# A nanobody against a HEPN domain-containing protein from Eubacteriales

Target: MKDPKLELAEYRLQRAFETMEEAVALIRGNKSRGAINRLYYSVFYATRALLATKGLDYAKHSGVITFFQKEFIKTRLISVESGKTLVKAFKLRSEGDYQDFKEFNEEEVLQLHQECRKFLDEVSIYLSSLS

Starting nanobody, numbered sequentially: QVQLVESGGGLVQAGGSLRLSCAASGSIFIPNLMGWYRQAPGKQRDFLAVITTGGSTKYADSVKGRFTISRDNAKNTAYLQMNSLKVEDTAVYYCAAFYYTGGYRRYWGQGTQVTVSS

Predicted starting complex, target first:
């Protein structure tokens, strides 16, 4: 019998990887602002996958980030590096959404892509160990 | 249709080594994760090790330092090098492949028997 919390977590991780593929397409198209947005949402959905394993769900981005730190980073279930990635991605996405003249260079976008890919990898490893 | 074929199992004396292989075929995508699990008779399937396309790994505490997972992405093949084998390592060893692109899918191999004799 499949655990419903794990099923939801796996579905959300699927969405995270699909969103990462959208980010890659935007990177290839030199669409840096859009790519940053998709990179953030990829790790955001992966974070929601982790929270689902504990039956947690929050409407606001701040709640998701706070309880991810509390439930997974403080407890060392997920690396501090991934905790930093989520906060950095949130900050860069906010800058892209709200600063009229914000531009992102290629190196910055590619670095965030690598960090977000590592985040998704770590979440996928964590979920696979619960099966 | 994705298929996983394990090989390399068999009988080995305690202290010995085996290398398991698992080849994935039937998809245009490479698996996001490949992993190894084992199941002794009457017990639940135990996680052993997993590896991502980028080479990140995790091991169960019971096998750290003795088992090493690796993969060849070009061949869609994962390997489990098992050293310092113990009688309690006796089990059926299963390969798993995890795909997240195009919908979440997890596939299991049919298993390969590993028997460690004292």
């Amino acid at each position: 019998m499949k655990d419903p919390k794990l099923e939801l977590a796996e579905y959300r991780l699927q969405r995270a990887f699909e969103t990462m593929e959208e980010a890659v397409a935007l990177i290839r198209g030199n669409k840096s602002r859009g790519a940053i947005n998709r990179l953030y949402y990829s790790v955001f959905y992966a974070t929601r996958a982790l929270l689902a394993t504990k039956g947690l769900d929050y409407a606001k981005h701040s709640g998701v980030i706070t309880f991810f730190q509390k439930e997974f980073i403080k407890t060392r279930l997920i690396s501090v590096e991934s905790g930093k990635t989520l906060v950095k991605a949130f900050k860069l996405r906010s800058e892209g959404d709200y600063q009229d003249f914000k531009e992102f260079n290629e190196e910055e976008v590619l670095q965030l892509h690598q960090e977000c890919r590592k985040f998704l990898d770590e979440v996928s490893i964590y979920l696979s160990s619960l099966s | 249709q994705v298929q996983l074929v394990e090989s390399g199992g068999g009988l080995v004396q305690a202290g010995g080594s085996l290398r398991l292989s698992c080849a994935a075929s039937g998809s245009i995508f490479i698996p996001n994760l490949m992993g190894w699990y084992r199941q002794a008779p009457g017990k639940q399937r135990d996680f052993l090790a997993v590896i991502t396309t980028g080479g990140s790994t995790k091991y169960a505490d019971s096998v750290k330092g003795r088992f090493t997972i690796s993969r060849d992405n070009a061949k869609n093949t994962a390997y489990l090098q098992m050293n310092s084998l113990k009688v309690e390592d006796t089990a059926v060893y299963y390969c798993a492949a995890f795909y997240y692109t195009g919908g979440y899918r997890r596939y299991w191999g049919q298993g390969t028997q590993v028997t460690v004799s004292s």

All structures here, and all verdicts on whether a change helps, harms or preserves binding, are computed rather than measured.

## 1. Lys58→Trp + Tyr100→Ile

This mutant is predicted to bind worse than the starting nanobody, which remains the baseline. In CDR2, Trp58 still touches target Ile125 but loses lysine's hydrogen bond to target Ser129. In CDR3, Ile100 keeps target Leu13 and Phe17 and adds Gln14, while binder Tyr104 loses its hydrogen bond to target Glu10. Neither change can be blamed alone.

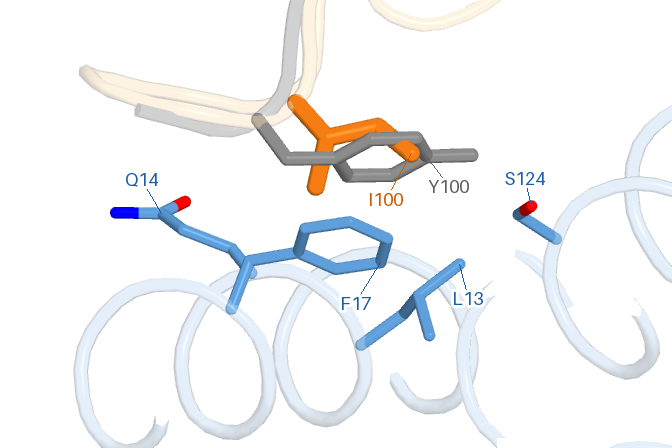
Tyr100→Ile beside target Leu13, Gln14, Phe17 and Ser124, with the old side chain gray, the new one orange and target residues blue. Dashes in these pictures mark polar contacts in a single prediction; only those that persist from model to model count as bonds in the text.

## 2. Tyr100→Ala

Predicted binding is about the same, so the baseline stands. Alanine keeps target Phe17 but no longer reaches Leu13. Binder Tyr104 picks up both residues, which may compensate for the missing ring.

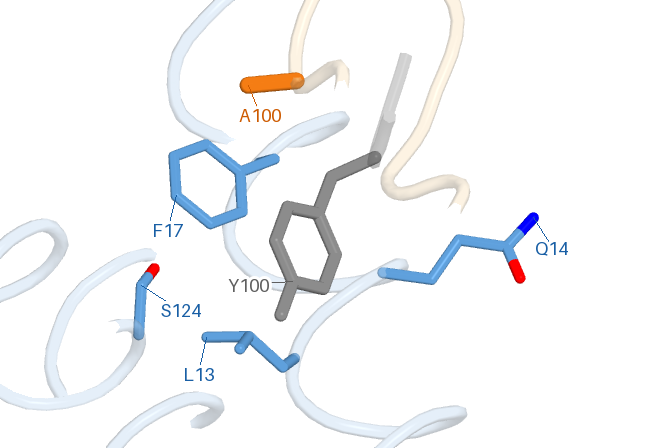
Tyr100→Ala with target Leu13, Gln14, Phe17 and Ser124.

## 3. Phe98→Pro

The mutant greatly underperforms in silico and is dropped. Phe98, in CDR3, rests against target Ser128; with proline, the nanobody cannot be placed reliably. Proline may distort the base of the loop, but there are no dependable contacts to interpret.

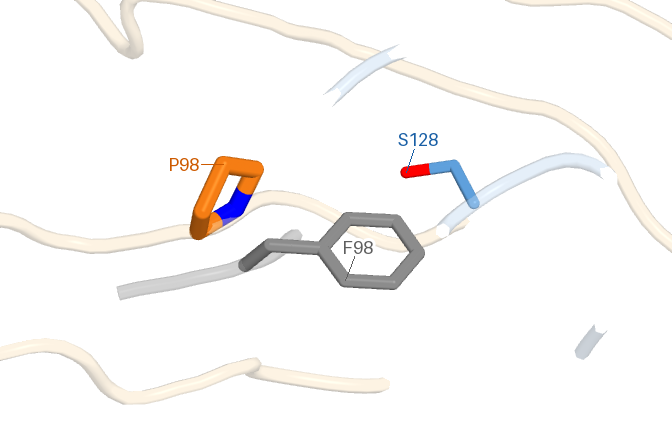
Phe98→Pro beside target Ser128.

## 4. Tyr100→Leu

Leucine is predicted to impair binding, and tyrosine stays. Contact with target Leu13 disappears while Phe17 is retained. Alanine loses the same contact harmlessly, so the difference may be that binder Tyr104 does not fill in here.

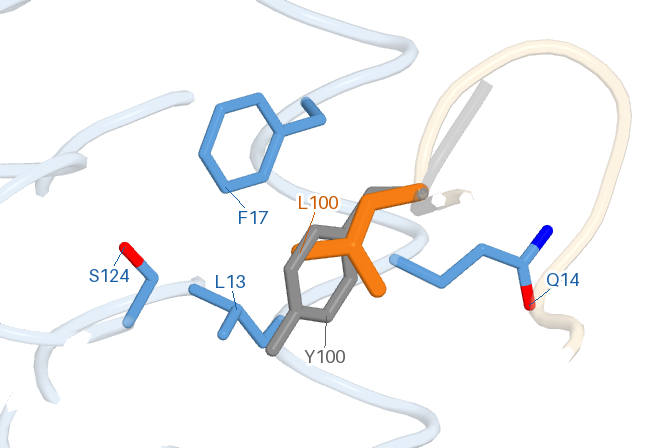
Tyr100→Leu with target Leu13, Gln14, Phe17 and Ser124.

## 5. Thr52→Pro

This mutant is a better predicted binder and becomes the baseline. Thr52, in CDR2, lies against target Asp121 and Ile125, whereas proline only grazes Ile125. Some contacts elsewhere are lost, but new hydrogen bonds join binder Tyr100 to target Ser124 and the binder's Gly102 backbone to target Glu21. The benefit may be indirect, with a stiffer CDR2 adjusting how the nanobody sits.

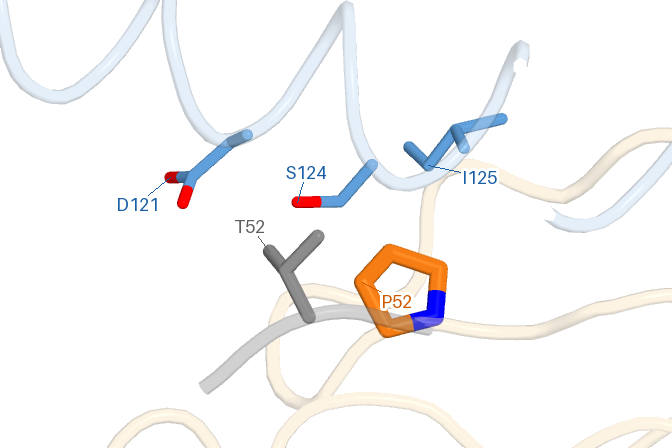
Thr52→Pro near target Asp121, Ser124 and Ile125.

## 6. Leu33→Gln + Tyr100→Ile

The double mutant is expected to be a weaker binder and is set aside. In CDR1, Gln33 trades leucine's packing against target Ser124 and Ile125 for hydrogen bonds to Ser124 and Ser128. Binder Ile100 keeps target Phe17 but cannot make tyrosine's hydrogen bond to Ser124. The new polar contacts may not repay these losses, though the two effects cannot be separated.

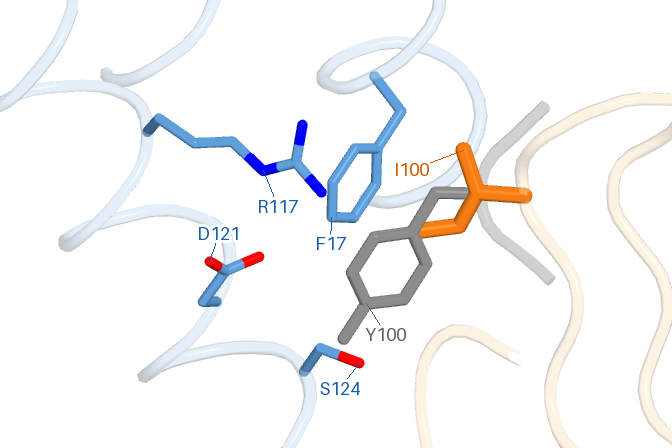
Tyr100→Ile with target Phe17, Arg117, Asp121 and Ser124.

## 7. Tyr104→Phe

This change leaves predicted binding essentially unaltered and is not adopted. Without its hydroxyl, the CDR3 ring leaves target Glu10, keeps Leu13, Gln14 and Phe17, and adds Ser124. The hydroxyl seems dispensable in this pose.

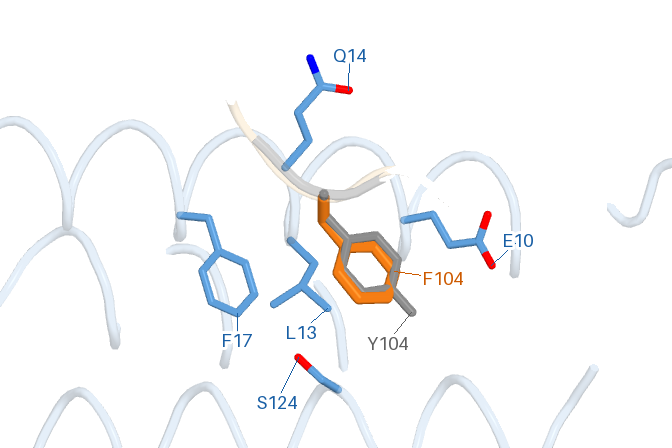
Tyr104→Phe among target Glu10, Leu13, Gln14, Phe17 and Ser124.

## 8. Pro52→Val + Gly102→Thr

In silico, the mutant roughly matches the baseline, which is retained. Val52 sits against target Asp121 and Ile125 more fully than proline does, but binder position 102 loses its backbone hydrogen bond to target Glu21. Gains and losses may cancel.

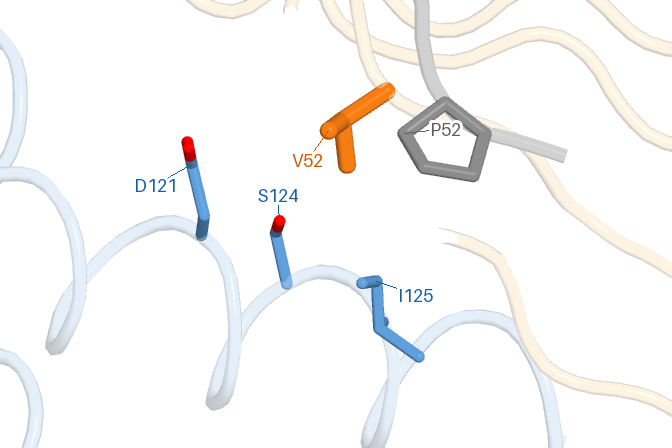
Pro52→Val near target Asp121, Ser124 and Ile125.

## 9. Phe98→Arg + Tyr104→Phe

This pair is predicted to improve binding, and both changes join Pro52 in the baseline. Arg98 preserves the contact with target Ser128 and adds a salt bridge to Glu10 and a hydrogen bond to Ser131. Binder Phe104 gives up tyrosine's packing against target Leu13, Gln14 and Phe17, but still touches Glu10 and bonds to Gln14 through its backbone.

The nanobody also shifts, bringing its Asn32 onto target Phe17 and its Pro52 onto target Asp121. Since Tyr104→Phe alone is neutral, arginine probably drives the gain: its long, positively charged side chain suits a site that offers an acid and polar partners.

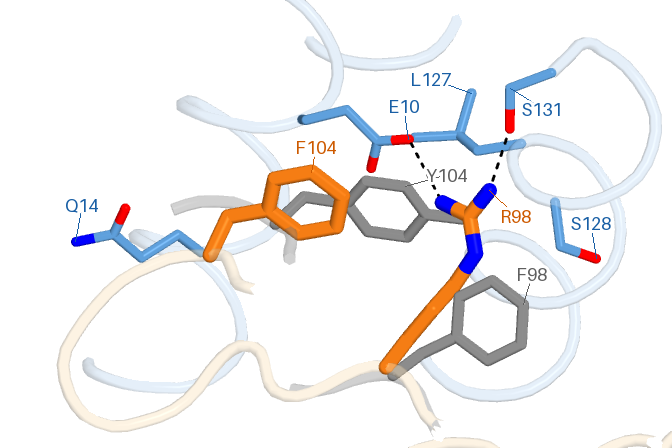
Phe98→Arg + Tyr104→Phe, with the old binder laid onto the new pose, near target Glu10, Gln14, Leu127, Ser128 and Ser131.

## 10. Leu33→Phe

The mutant is expected to bind about equally well, so leucine stays. Leu33 touches target Ile125, and the larger ring also reaches Asp121 and Ser124. However, the pose moves, and binder Pro52 and Gly54 lose target Asp121, perhaps offsetting the extra packing.

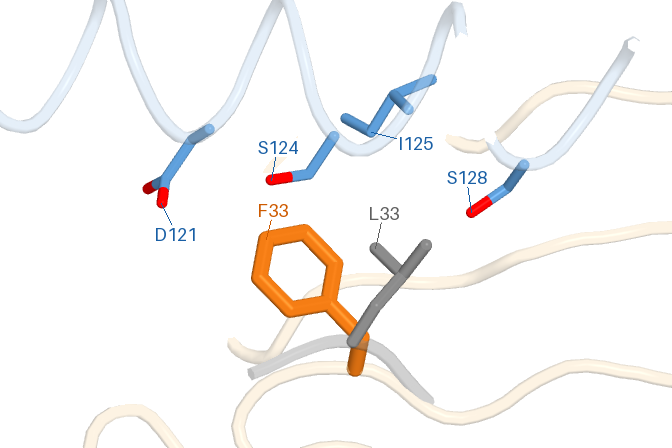
Leu33→Phe with target Asp121, Ser124, Ile125 and Ser128.

## 11. Pro52→Ser

Serine gives a far poorer predicted binder and is discarded. It keeps target Ile125 but loses Asp121, and the hydrogen bonds from binder Gly54 and Tyr100 to target Asp121 and Glu10, respectively, vanish. Given valine's earlier tie with proline and threonine's poorer showing, this position seems to prefer a compact nonpolar residue.

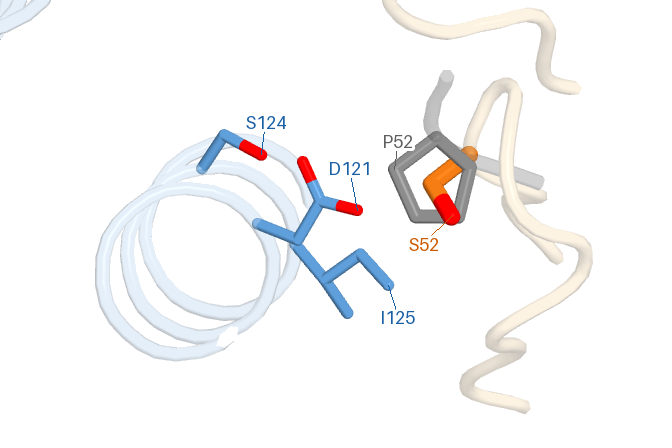
Pro52→Ser near target Asp121, Ser124 and Ile125.

## 12. Arg106→Glu

This mutant outperforms the baseline in silico and replaces it. Arg106, in CDR3, hydrogen-bonds to target Ser131, which glutamate scarcely reaches. Binder Gly102 gains a backbone hydrogen bond to target Glu18, while binder Phe104 loses its own to target Gln14. These contacts do not readily explain the gain; a more favorable charge balance around binder Arg98 is one possibility.

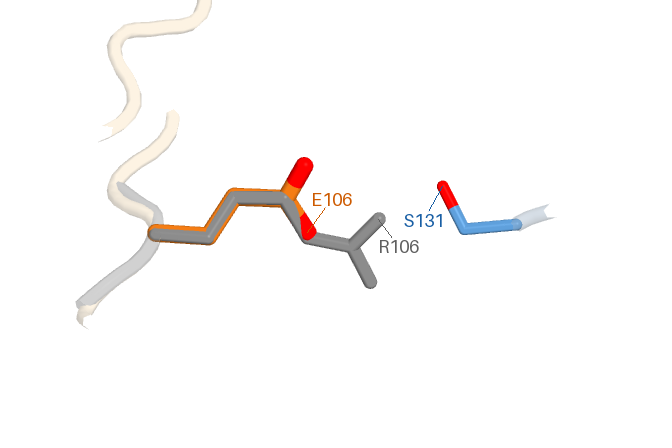
Arg106→Glu beside target Ser131.

## 13. Asn32→Asp + Phe104→Tyr

Together these changes are predicted to impair binding, and neither is kept. Asp32, in CDR1, touches target Phe17 as asparagine does. Binder Tyr104 gains a hydrogen bond to target Glu10, but binder Tyr100 loses its bond to the same residue. The tyrosines may compete, or the new charge beside an aromatic surface may be costly.

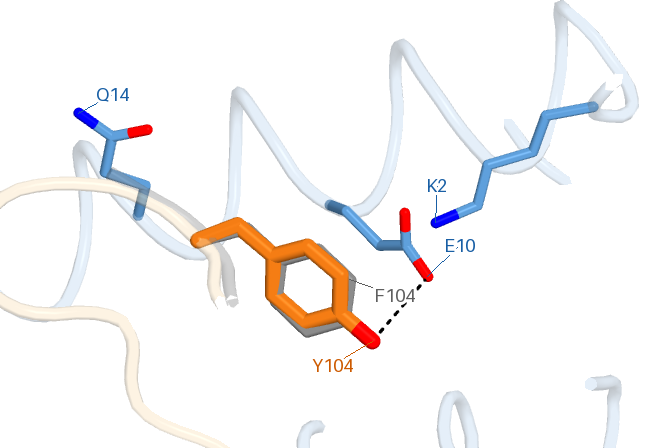
Phe104→Tyr with target Lys2, Glu10 and Gln14.

## 14. Ser56→Arg + Tyr100→Phe

The mutant is predicted to bind far worse, leaving the baseline in place. Binder position 56, in CDR2, only brushes target Ile125 with either side chain. Binder Phe100 still covers target Leu13, Gln14 and Phe17 but has no hydroxyl for Glu10, and binder Arg98 loses its salt bridge there too. This points to the missing hydroxyl, although Arg56 is not tested separately.

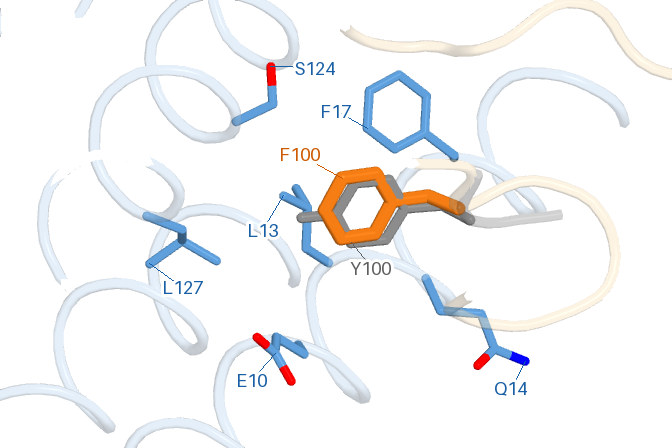
Tyr100→Phe among target Glu10, Leu13, Gln14, Phe17, Ser124 and Leu127.

## 15. Leu33→Tyr

Tyrosine underperforms by a wide margin in silico and is rejected. Leucine contacts target Ile125, whereas the mutant yields no trustworthy binding arrangement. Because phenylalanine is tolerated in an earlier baseline, the added hydroxyl is a likelier problem than the ring.

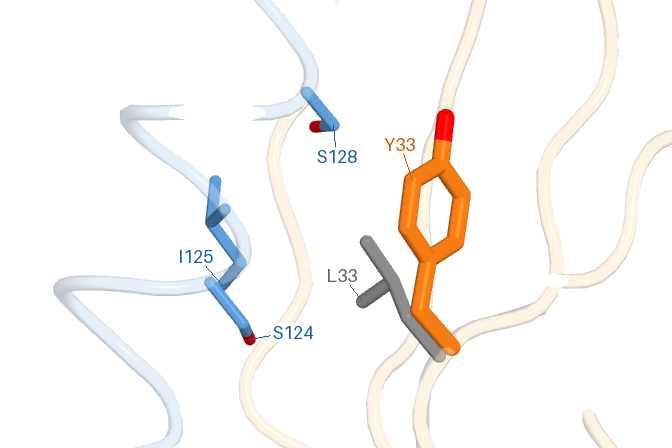
Leu33→Tyr near target Ser124, Ile125 and Ser128.

## 16. Arg98→Asn

This mutant is expected to be a much weaker binder, so arginine stays. Short, neutral asparagine loses the salt bridge to target Glu10 and the hydrogen bond to Ser131, and hardly reaches Ser128. Binder Tyr100 also lets go of target Glu10, suggesting that the arginine and tyrosine support each other there.

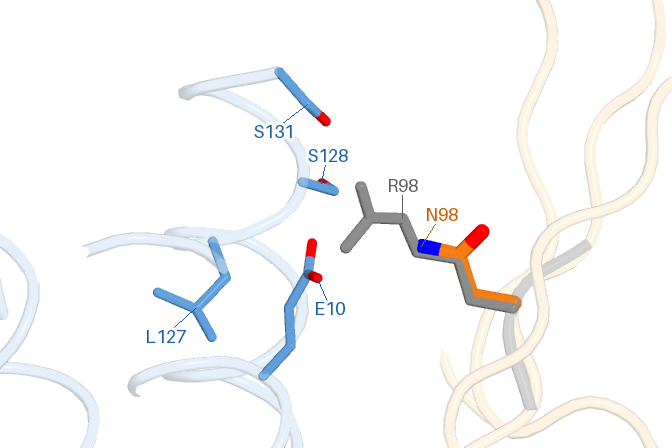
Arg98→Asn with target Glu10, Leu127, Ser128 and Ser131.

## What this target wants from a binder

The best design is mutant 12, which carries Thr52→Pro + Phe98→Arg + Tyr104→Phe + Arg106→Glu. It is predicted to bind far better than the starting nanobody, with a confidently modelled interface.

Final sequence: QVQLVESGGGLVQAGGSLRLSCAASGSIFIPNLMGWYRQAPGKQRDFLAVIPTGGSTKYADSVKGRFTISRDNAKNTAYLQMNSLKVEDTAVYYCAARYYTGGFREYWGQGTQVTVSS

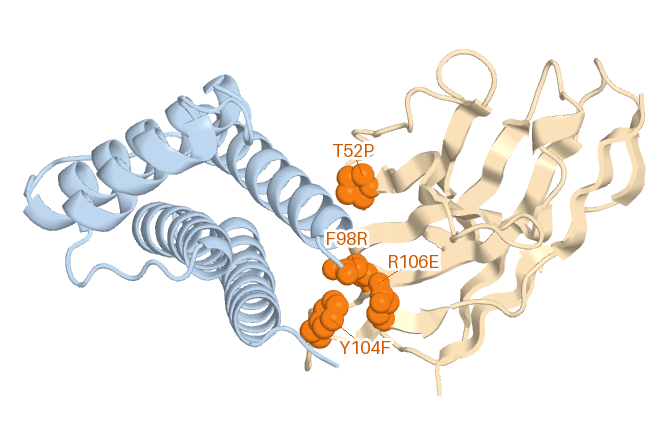
The final complex, with the target pale blue, the binder pale orange and side chains that differ from the start as orange spheres.

The predictions favor a CDR3 organized around target Glu10. That means a long, positive side chain at binder position 98 and, in the final pose, tyrosine at 100, whose hydroxyl bonds to target Glu10 while its ring covers Leu13, Gln14 and Phe17. Phenylalanine suffices at binder position 104, and glutamate is preferred to arginine at 106. Binder Thr101 and Gly102 add hydrogen bonds to target Glu21 and Glu18, respectively.

Against target Asp121 and Ile125, the predictions favor nonpolar binder residues: compact proline at 52, and leucine or phenylalanine at 33. They argue against serine at 52, tyrosine at 33, proline or asparagine at 98, and changes that break the shared hold of Arg98 and Tyr100 on target Glu10.